Designing a nanobody against ribosomal protein bS16

The surface this nanobody covers on bS16, a protein of the bacterial small ribosomal subunit, runs from a set of strands, across their loops and onto neighboring helices. It is rich in arginine and lysine, with tyrosines, prolines and other nonpolar side chains among them.

The target sequence: MAVKIRLARGGAKKRPFYRVVIANAAAPRDGDFLEKVGTYNPMLASDNSERVVLKKDRIEYWLGTGAKPTERVAKFIEQAGLTLPEKVKKEMDVKAKNRKARSSKQEAKEA

The starting nanobody: EVQLVESGGGLVQPGGSLTLSCAASGFVSSIEFMAWYRQAPGKKRELVAGVYIGRGPDYMDSVKGRFTISRDNAKNSVYLQMNSLRAEDTAVYYCAAIDTDIDDDYSGYWGQGTLVTVSS

Predicted starting complex, target first:
Amino acid sequence: MAVKIRLARGGAKKRPFYRVVIANAAAPRDGDFLEKVGTYNPMLASDNSERVVLKKDRIEYWLGTGAKPTERVAKFIEQAGLTLPEKVKKEMDVKAKNRKARSSKQEAKEA
Amino acid sequence: EVQLVESGGGLVQPGGSLTLSCAASGFVSSIEFMAWYRQAPGKKRELVAGVYIGRGPDYMDSVKGRFTISRDNAKNSVYLQMNSLRAEDTAVYYCAAIDTDIDDDYSGYWGQGTLVTVSS
């Protein structure tokens, strides 16, 4: 069963921010999750320490079990000073290529 | 990068109405969330109303029944209809948006603000 480290909508209805969660890959984005391991508020400035808050020890544990972060979460993990497993880095490269391919399709659609 | 441009602010009497508009432009991927915030003098910026794509809107308690947020997804635009305005609604109103790409990269953006003054 594949486990991801991903963003989910969270917090109070009046504050748009996201939780960083450990979840089964098949679970809906805003559905059940195994553990909350952080928060992300994209409305805060990039130099605000509350913009990204991670439970580093919990993330290290789940990465060690083979949990796969999304690209944004992987960037948060690296910015926090943690090292991503090589397998995760290779999968990030595939996701980056898929993102580029979808962007090119979107540009063609808009032309 | 996304740019947000607000319009519609002004001076209005208590009990009056005003419509704020905001359009997102630039390199927009997918706007997941659009919202209106406000900041009164000496106070922190607070969420007034917001809407995630695919969900109904949410409002702060003091504006429920008086304000209506709506989105036009084709135009990447959000509107705030403000009715029964009160002096306490006086603030600079900011448009906010969260843009996300296909890999769940979320980025937040703010508009420049538009002033709403409710005064006799």

Every structure and binding outcome here is a computational estimate, and none has been measured. Residues are numbered sequentially along each chain, without an antibody scheme. Each design adds script-chosen swaps to the parent sequence, meaning the best so far. The starting nanobody has no reliably predicted placement on the target.

F33V in CDR1 and I102V in CDR3 give a predicted loss. Neither this design nor the start settles into a trustworthy pose, so contacts cannot explain the difference. The swaps are dropped.

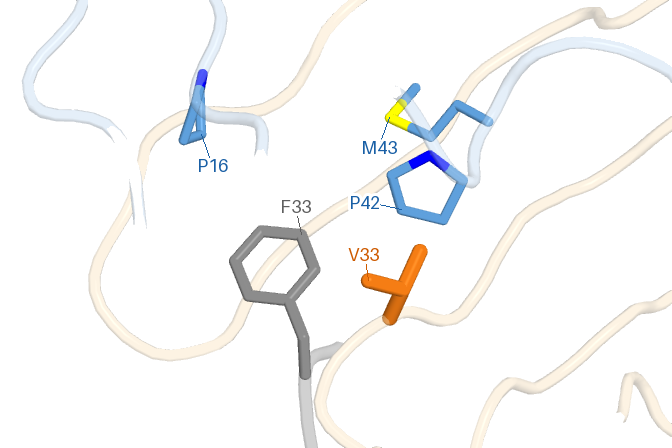
F33V is shown with the old side chain gray, the new one orange, and target residues Pro16, Pro42 and Met43 blue. Dashes in these pictures mark polar contacts in a single prediction; the discussion ignores those that don't recur across predictions.

With Y59E in CDR2 and I98V and D105F in CDR3, computed binding goes up sharply. A credible pose appears, with Val98 against the target's Tyr18 and Pro42. Phe105 lies along the target's helical Glu71, Arg72 and Arg99, its backbone hydrogen-bonded to Arg72, while Glu59 finds no lasting partner. Replacing an acid near target Glu71 with a nonpolar ring plausibly helps, though no swap is isolated. This becomes the parent sequence.

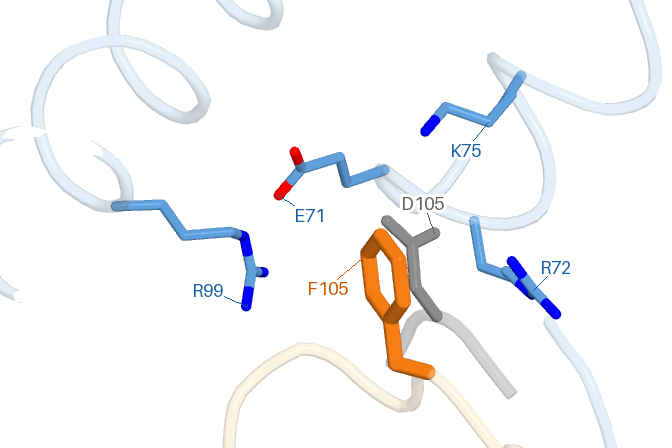
D105F is shown with target Glu71, Arg72, Lys75 and Arg99.

I53L and E59Y, both in CDR2, leave predicted binding about level and are not kept. Position 53 hydrogen-bonds to target Arg9 through its backbone, which leucine does too, and position 59 stays unengaged. The binder's Tyr52 loses its hydrogen bond to the backbone of target Arg15 without evident cost.

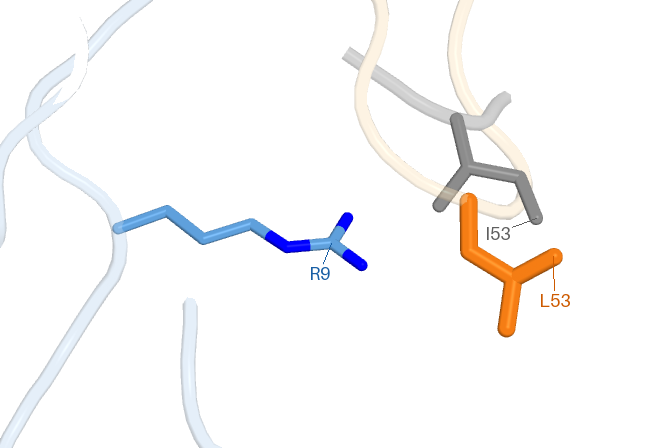
I53L appears beside target Arg9.

E32D in CDR1 with T100E in CDR3 is computed to be strongly unfavorable. In the parent sequence, Glu32 forms a salt bridge with target Arg9 and both touches and hydrogen-bonds to target Tyr18, while Thr100 has no regular partner. The shorter aspartate might alter that fit, but the new pose is too uncertain to tell.

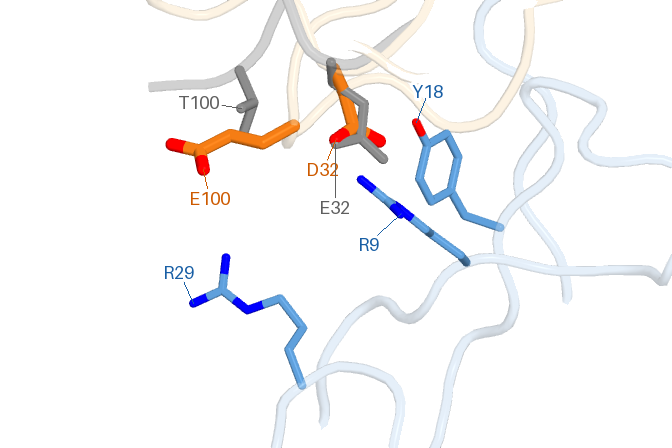
E32D and T100E are laid onto the earlier pose, with target Arg9, Tyr18 and Arg29.

Pairing E32Y with F105H brings a large predicted loss, and no dependable pose remains. Tyrosine lacks the charge that pairs with target Arg9, and histidine offers the target's helices a smaller, more polar ring. Either could be responsible.

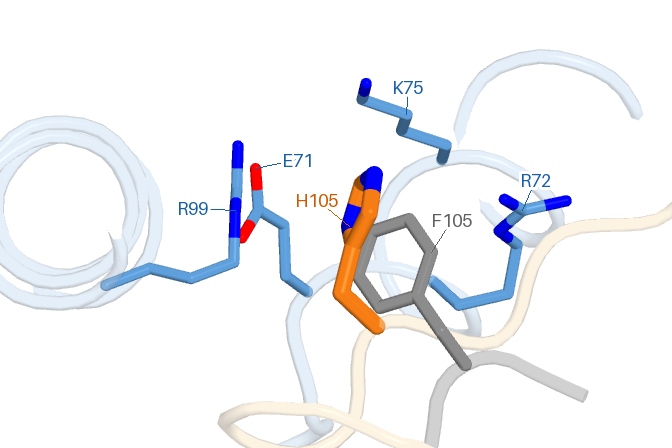
F105H is drawn with target Glu71, Arg72, Lys75 and Arg99.

After E32R, V98G and Y106R, computed binding falls steeply and the placement becomes unreliable. The parent sequence's Tyr106, in CDR3, rests on target Leu7 and Tyr18, with a backbone hydrogen bond to target Tyr40. Bringing arginines to a basic surface probably hurts, as may removing the valine that covers target Pro42.

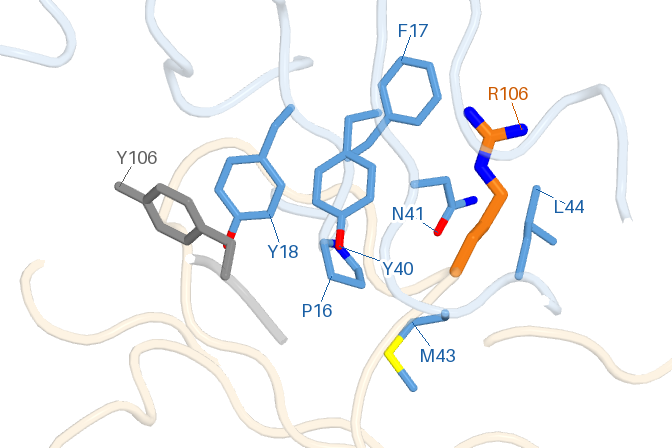
Y106R is laid onto the earlier pose, with target Pro16, Phe17, Tyr18, Tyr40, Asn41, Met43 and Leu44.

E32K with D101N produces a large predicted loss and no convincing pose. Lysine puts a positive charge where glutamate paired with target Arg9, and neutral asparagine cannot keep the salt bridge from CDR3's Asp101 to target Arg99. Poorer charge matching is the likely cause.

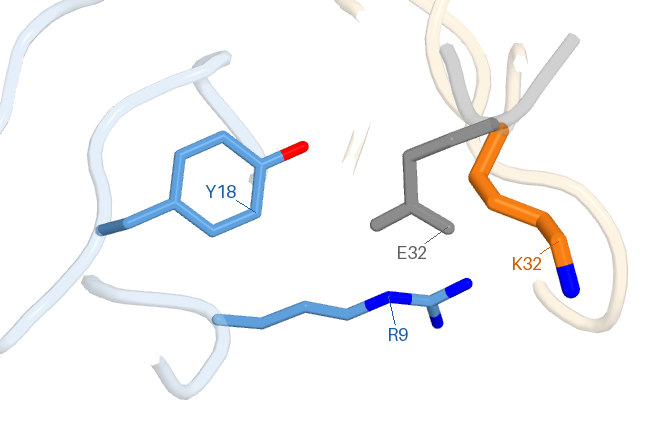
E32K is overlaid on the earlier pose, with target Arg9 and Tyr18.

The CDR2 swaps Y52N and D58W, together with Y106Q, are computed to be highly unfavorable, leaving the pose unresolved. Tyr52 had nestled against target Arg9, Arg15 and Tyr18, whereas Asp58 only grazed target Lys13. Trading the rings at 52 and 106 for amides presumably sacrifices packing, though the bulky tryptophan may contribute.

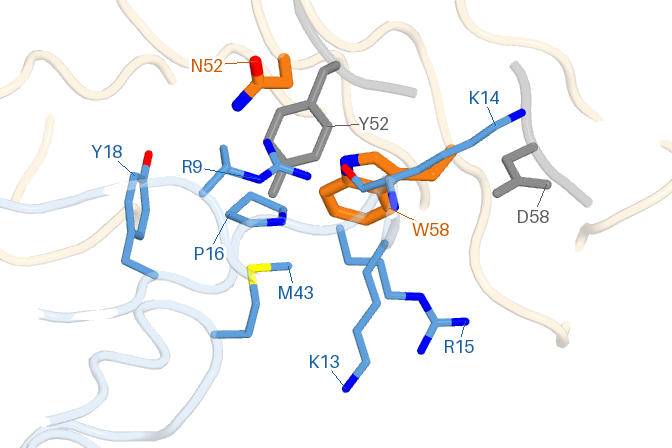
Y52N and D58W appear with target Arg9, Lys13, Lys14, Arg15, Pro16, Tyr18 and Met43.

G56K in CDR2 and F105M make little predicted difference, so the parent sequence stands. Neither residue at 56 engages the target consistently. Met105 keeps the contact with target Glu71 and Arg72, including the backbone hydrogen bond, and reaches target Lys75 in place of Arg99. A long nonpolar chain can apparently stand in for the ring.

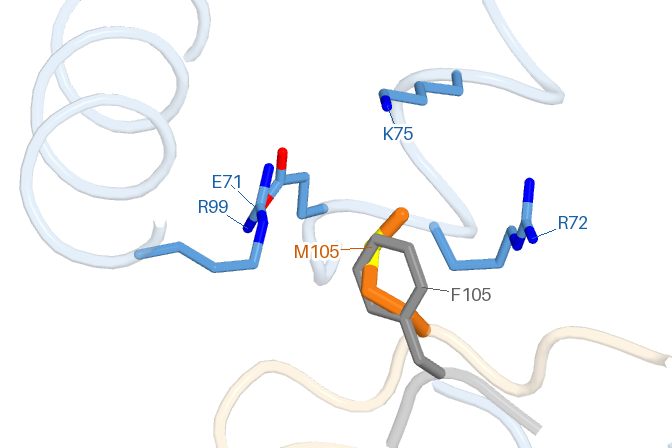
F105M is shown with target Glu71, Arg72, Lys75 and Arg99.

With F33M and D101Q, computed binding goes down. Phe33 spreads over the target's loop at Lys14, Arg15 and Pro16, while methionine reaches only Pro16. Gln101 gives up the salt bridge to target Arg99, and the binder's Tyr52 loses its hydrogen bond to target Arg15.

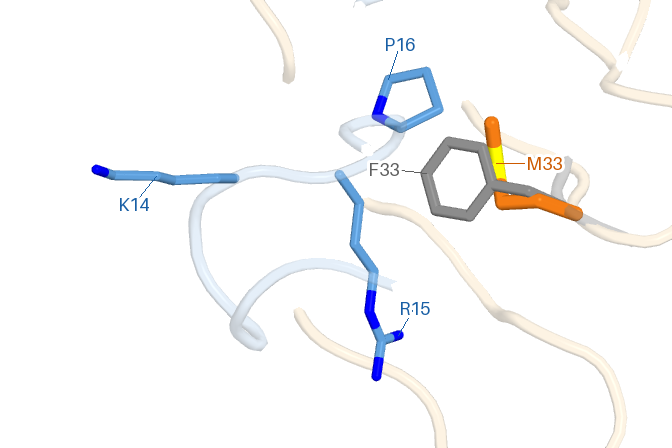
F33M is drawn with target Lys14, Arg15 and Pro16.

E32D, D101Q and D103E are computed to be roughly neutral and are not carried forward. Asp32 keeps its contacts with target Arg9 and Tyr18 and adds a salt bridge to target Arg29. That may offset the losses: CDR3 positions 101 and 103 release target Arg99, and the binder's Tyr52 and Trp110 lose hydrogen bonds to the target backbone. Position 103 also no longer crowds the like-charged target Glu71.

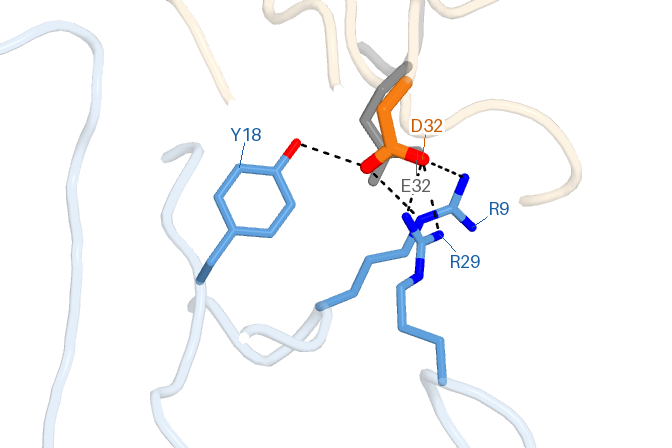
E32D appears with target Arg9, Tyr18 and Arg29.

Combining F33V with A97F and G108M in CDR3 gives a heavy predicted loss and no reliable placement. Valine offers the target's loop less surface than phenylalanine does. Ala97 and Gly108 only brush the area around target Met43, and larger residues may not fit there.

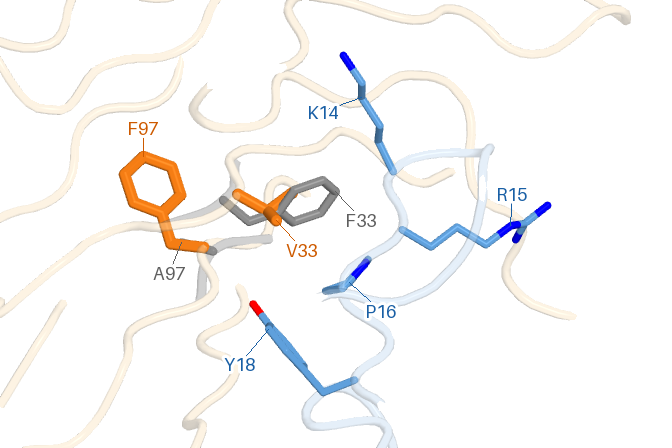
F33V and A97F are laid onto the earlier pose, with target Lys14, Arg15, Pro16 and Tyr18.

The adjacent CDR3 swaps D99E and T100E yield a large predicted gain, and both enter the parent sequence. Glu100 forms a salt bridge with target Arg29 where threonine had no partner, a likely contributor since position 99 stays unengaged. Other contacts shift too. The binder's Val28 replaces Phe27 against target Gln106, its Ile102 backbone bonds to target Arg99, and its Asp103 leaves Arg99 for target Thr70. The backbone bond from Phe105 to target Arg72 disappears.

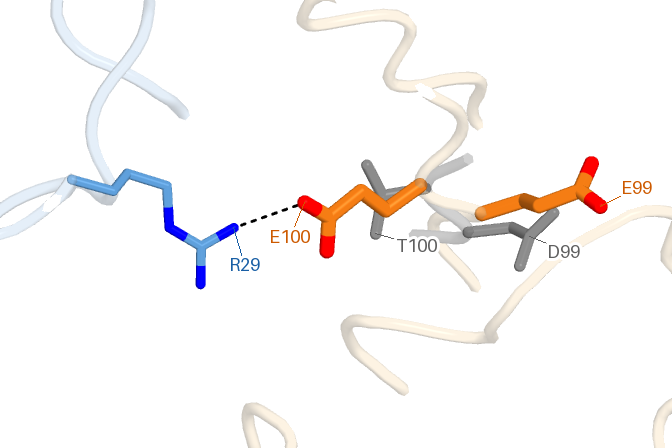
T100E and D99E are shown with target Arg29.

E32D with F105D sends computed binding far down. Phe105 spans target Glu71, Arg72, Lys75 and Arg99, but aspartate touches only Arg72. Asp32 loses the bridge to target Arg29 and the packing against target Tyr18, and the binder's Asp101 releases target Arg99 and Arg102.

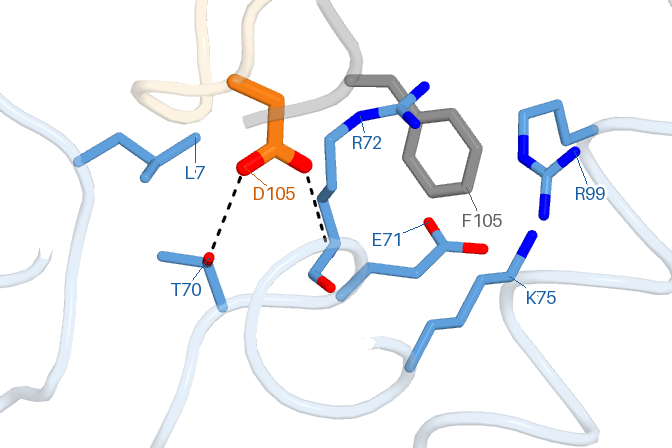
F105D is drawn with target Leu7, Thr70, Glu71, Arg72, Lys75 and Arg99.

E100T with F105D is computed to be very unfavorable. Threonine forfeits the bridge to target Arg29, which the binder's Glu32 also loses, and Asp105 again reaches only target Arg72. F105D never appears alone, but the repeated result suggests that a short acid suits this patch poorly despite the basic residues nearby.

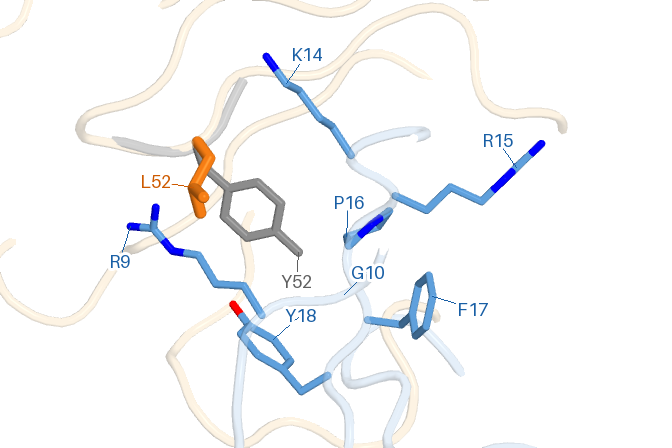
Y52L is laid onto the earlier pose, with target Arg9, Gly10, Lys14, Arg15, Pro16, Phe17 and Tyr18.

Between those designs in the order tried comes Y52L with V98T and Y109I, which gives a large predicted loss against the same parent sequence and no trustworthy pose. Leucine cannot make Tyr52's hydrogen bonds to the backbone of target Arg15 and Phe17. Threonine puts a hydroxyl where Val98 meets target Tyr18 and Pro42. CDR3's Tyr109 only skims target Met43, so its part is less clear.

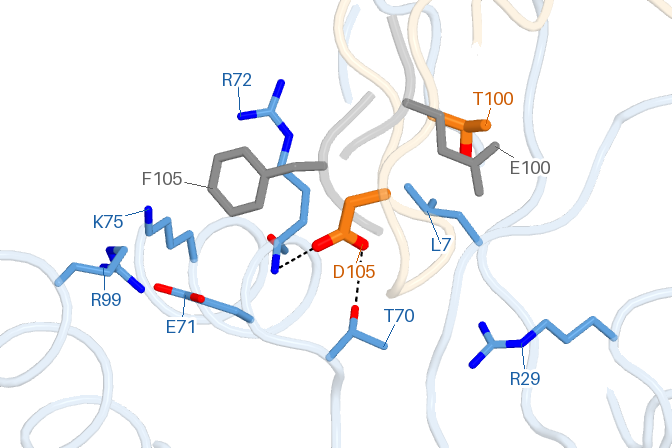
F105D and E100T appear with target Leu7, Arg29, Thr70, Glu71, Arg72, Lys75 and Arg99.

E32D and I53L together give a predicted gain and are kept. Asp32 retains the salt bridges to target Arg9 and Arg29 and the hydrogen bond to target Tyr18, though it no longer lies against that ring. Leu53 preserves the backbone bond to target Arg9, while the binder's Tyr52 loses its bond to target Arg15. These contacts do not explain the gain, and the mixed results with E32D suggest that the accompanying swaps matter.

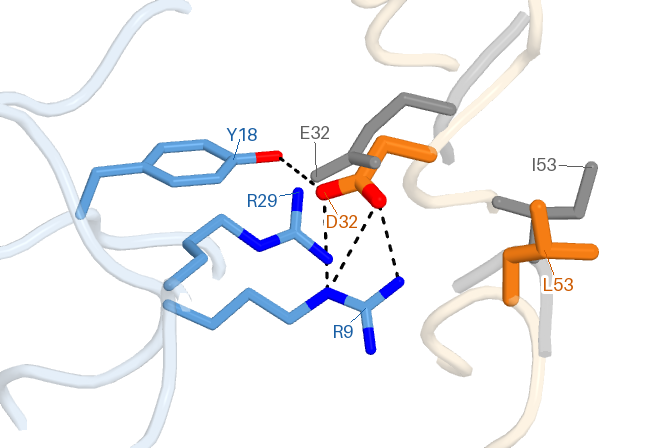
E32D and I53L are shown with target Arg9, Tyr18 and Arg29.

This design is the best overall, with a large predicted gain over the start. It carries E32D, I53L, Y59E, I98V, D99E, T100E and D105F.

Its sequence: EVQLVESGGGLVQPGGSLTLSCAASGFVSSIDFMAWYRQAPGKKRELVAGVYLGRGPDEMDSVKGRFTISRDNAKNSVYLQMNSLRAEDTAVYYCAAVEEDIDDFYSGYWGQGTLVTVSS

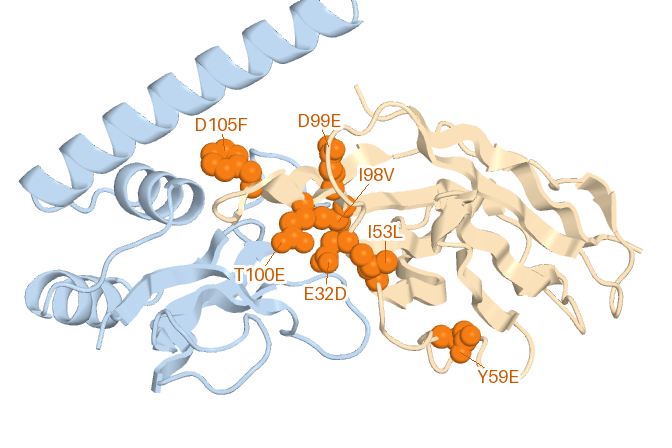
The final complex has the target in pale blue and the binder in pale orange, with side chains that differ from the start as orange spheres.

The predictions favor a binder that meets this target's arginines with well-placed acids: aspartate or glutamate at 32 for target Arg9 and Arg29, glutamate at 100 for Arg29, and aspartate at 101 for Arg99 and Arg102. The binder's Asp103 pairs with target Lys95, and its Asp104 hydrogen-bonds to target Leu7 and Thr70.

Between those charges, the predictions favor nonpolar and aromatic packing. That means phenylalanine at 33 over target Pro16, tyrosines at 52 and 106 and valine at 98 around target Tyr18, and phenylalanine or methionine at 105 along the helices. Because the swaps come in groups, the cautions are inferences: avoid a positive or aromatic residue at 32, a small or polar one at 98 or 105, loss of the rings at 33, 52 and 106, and added bulk at 97 and 108.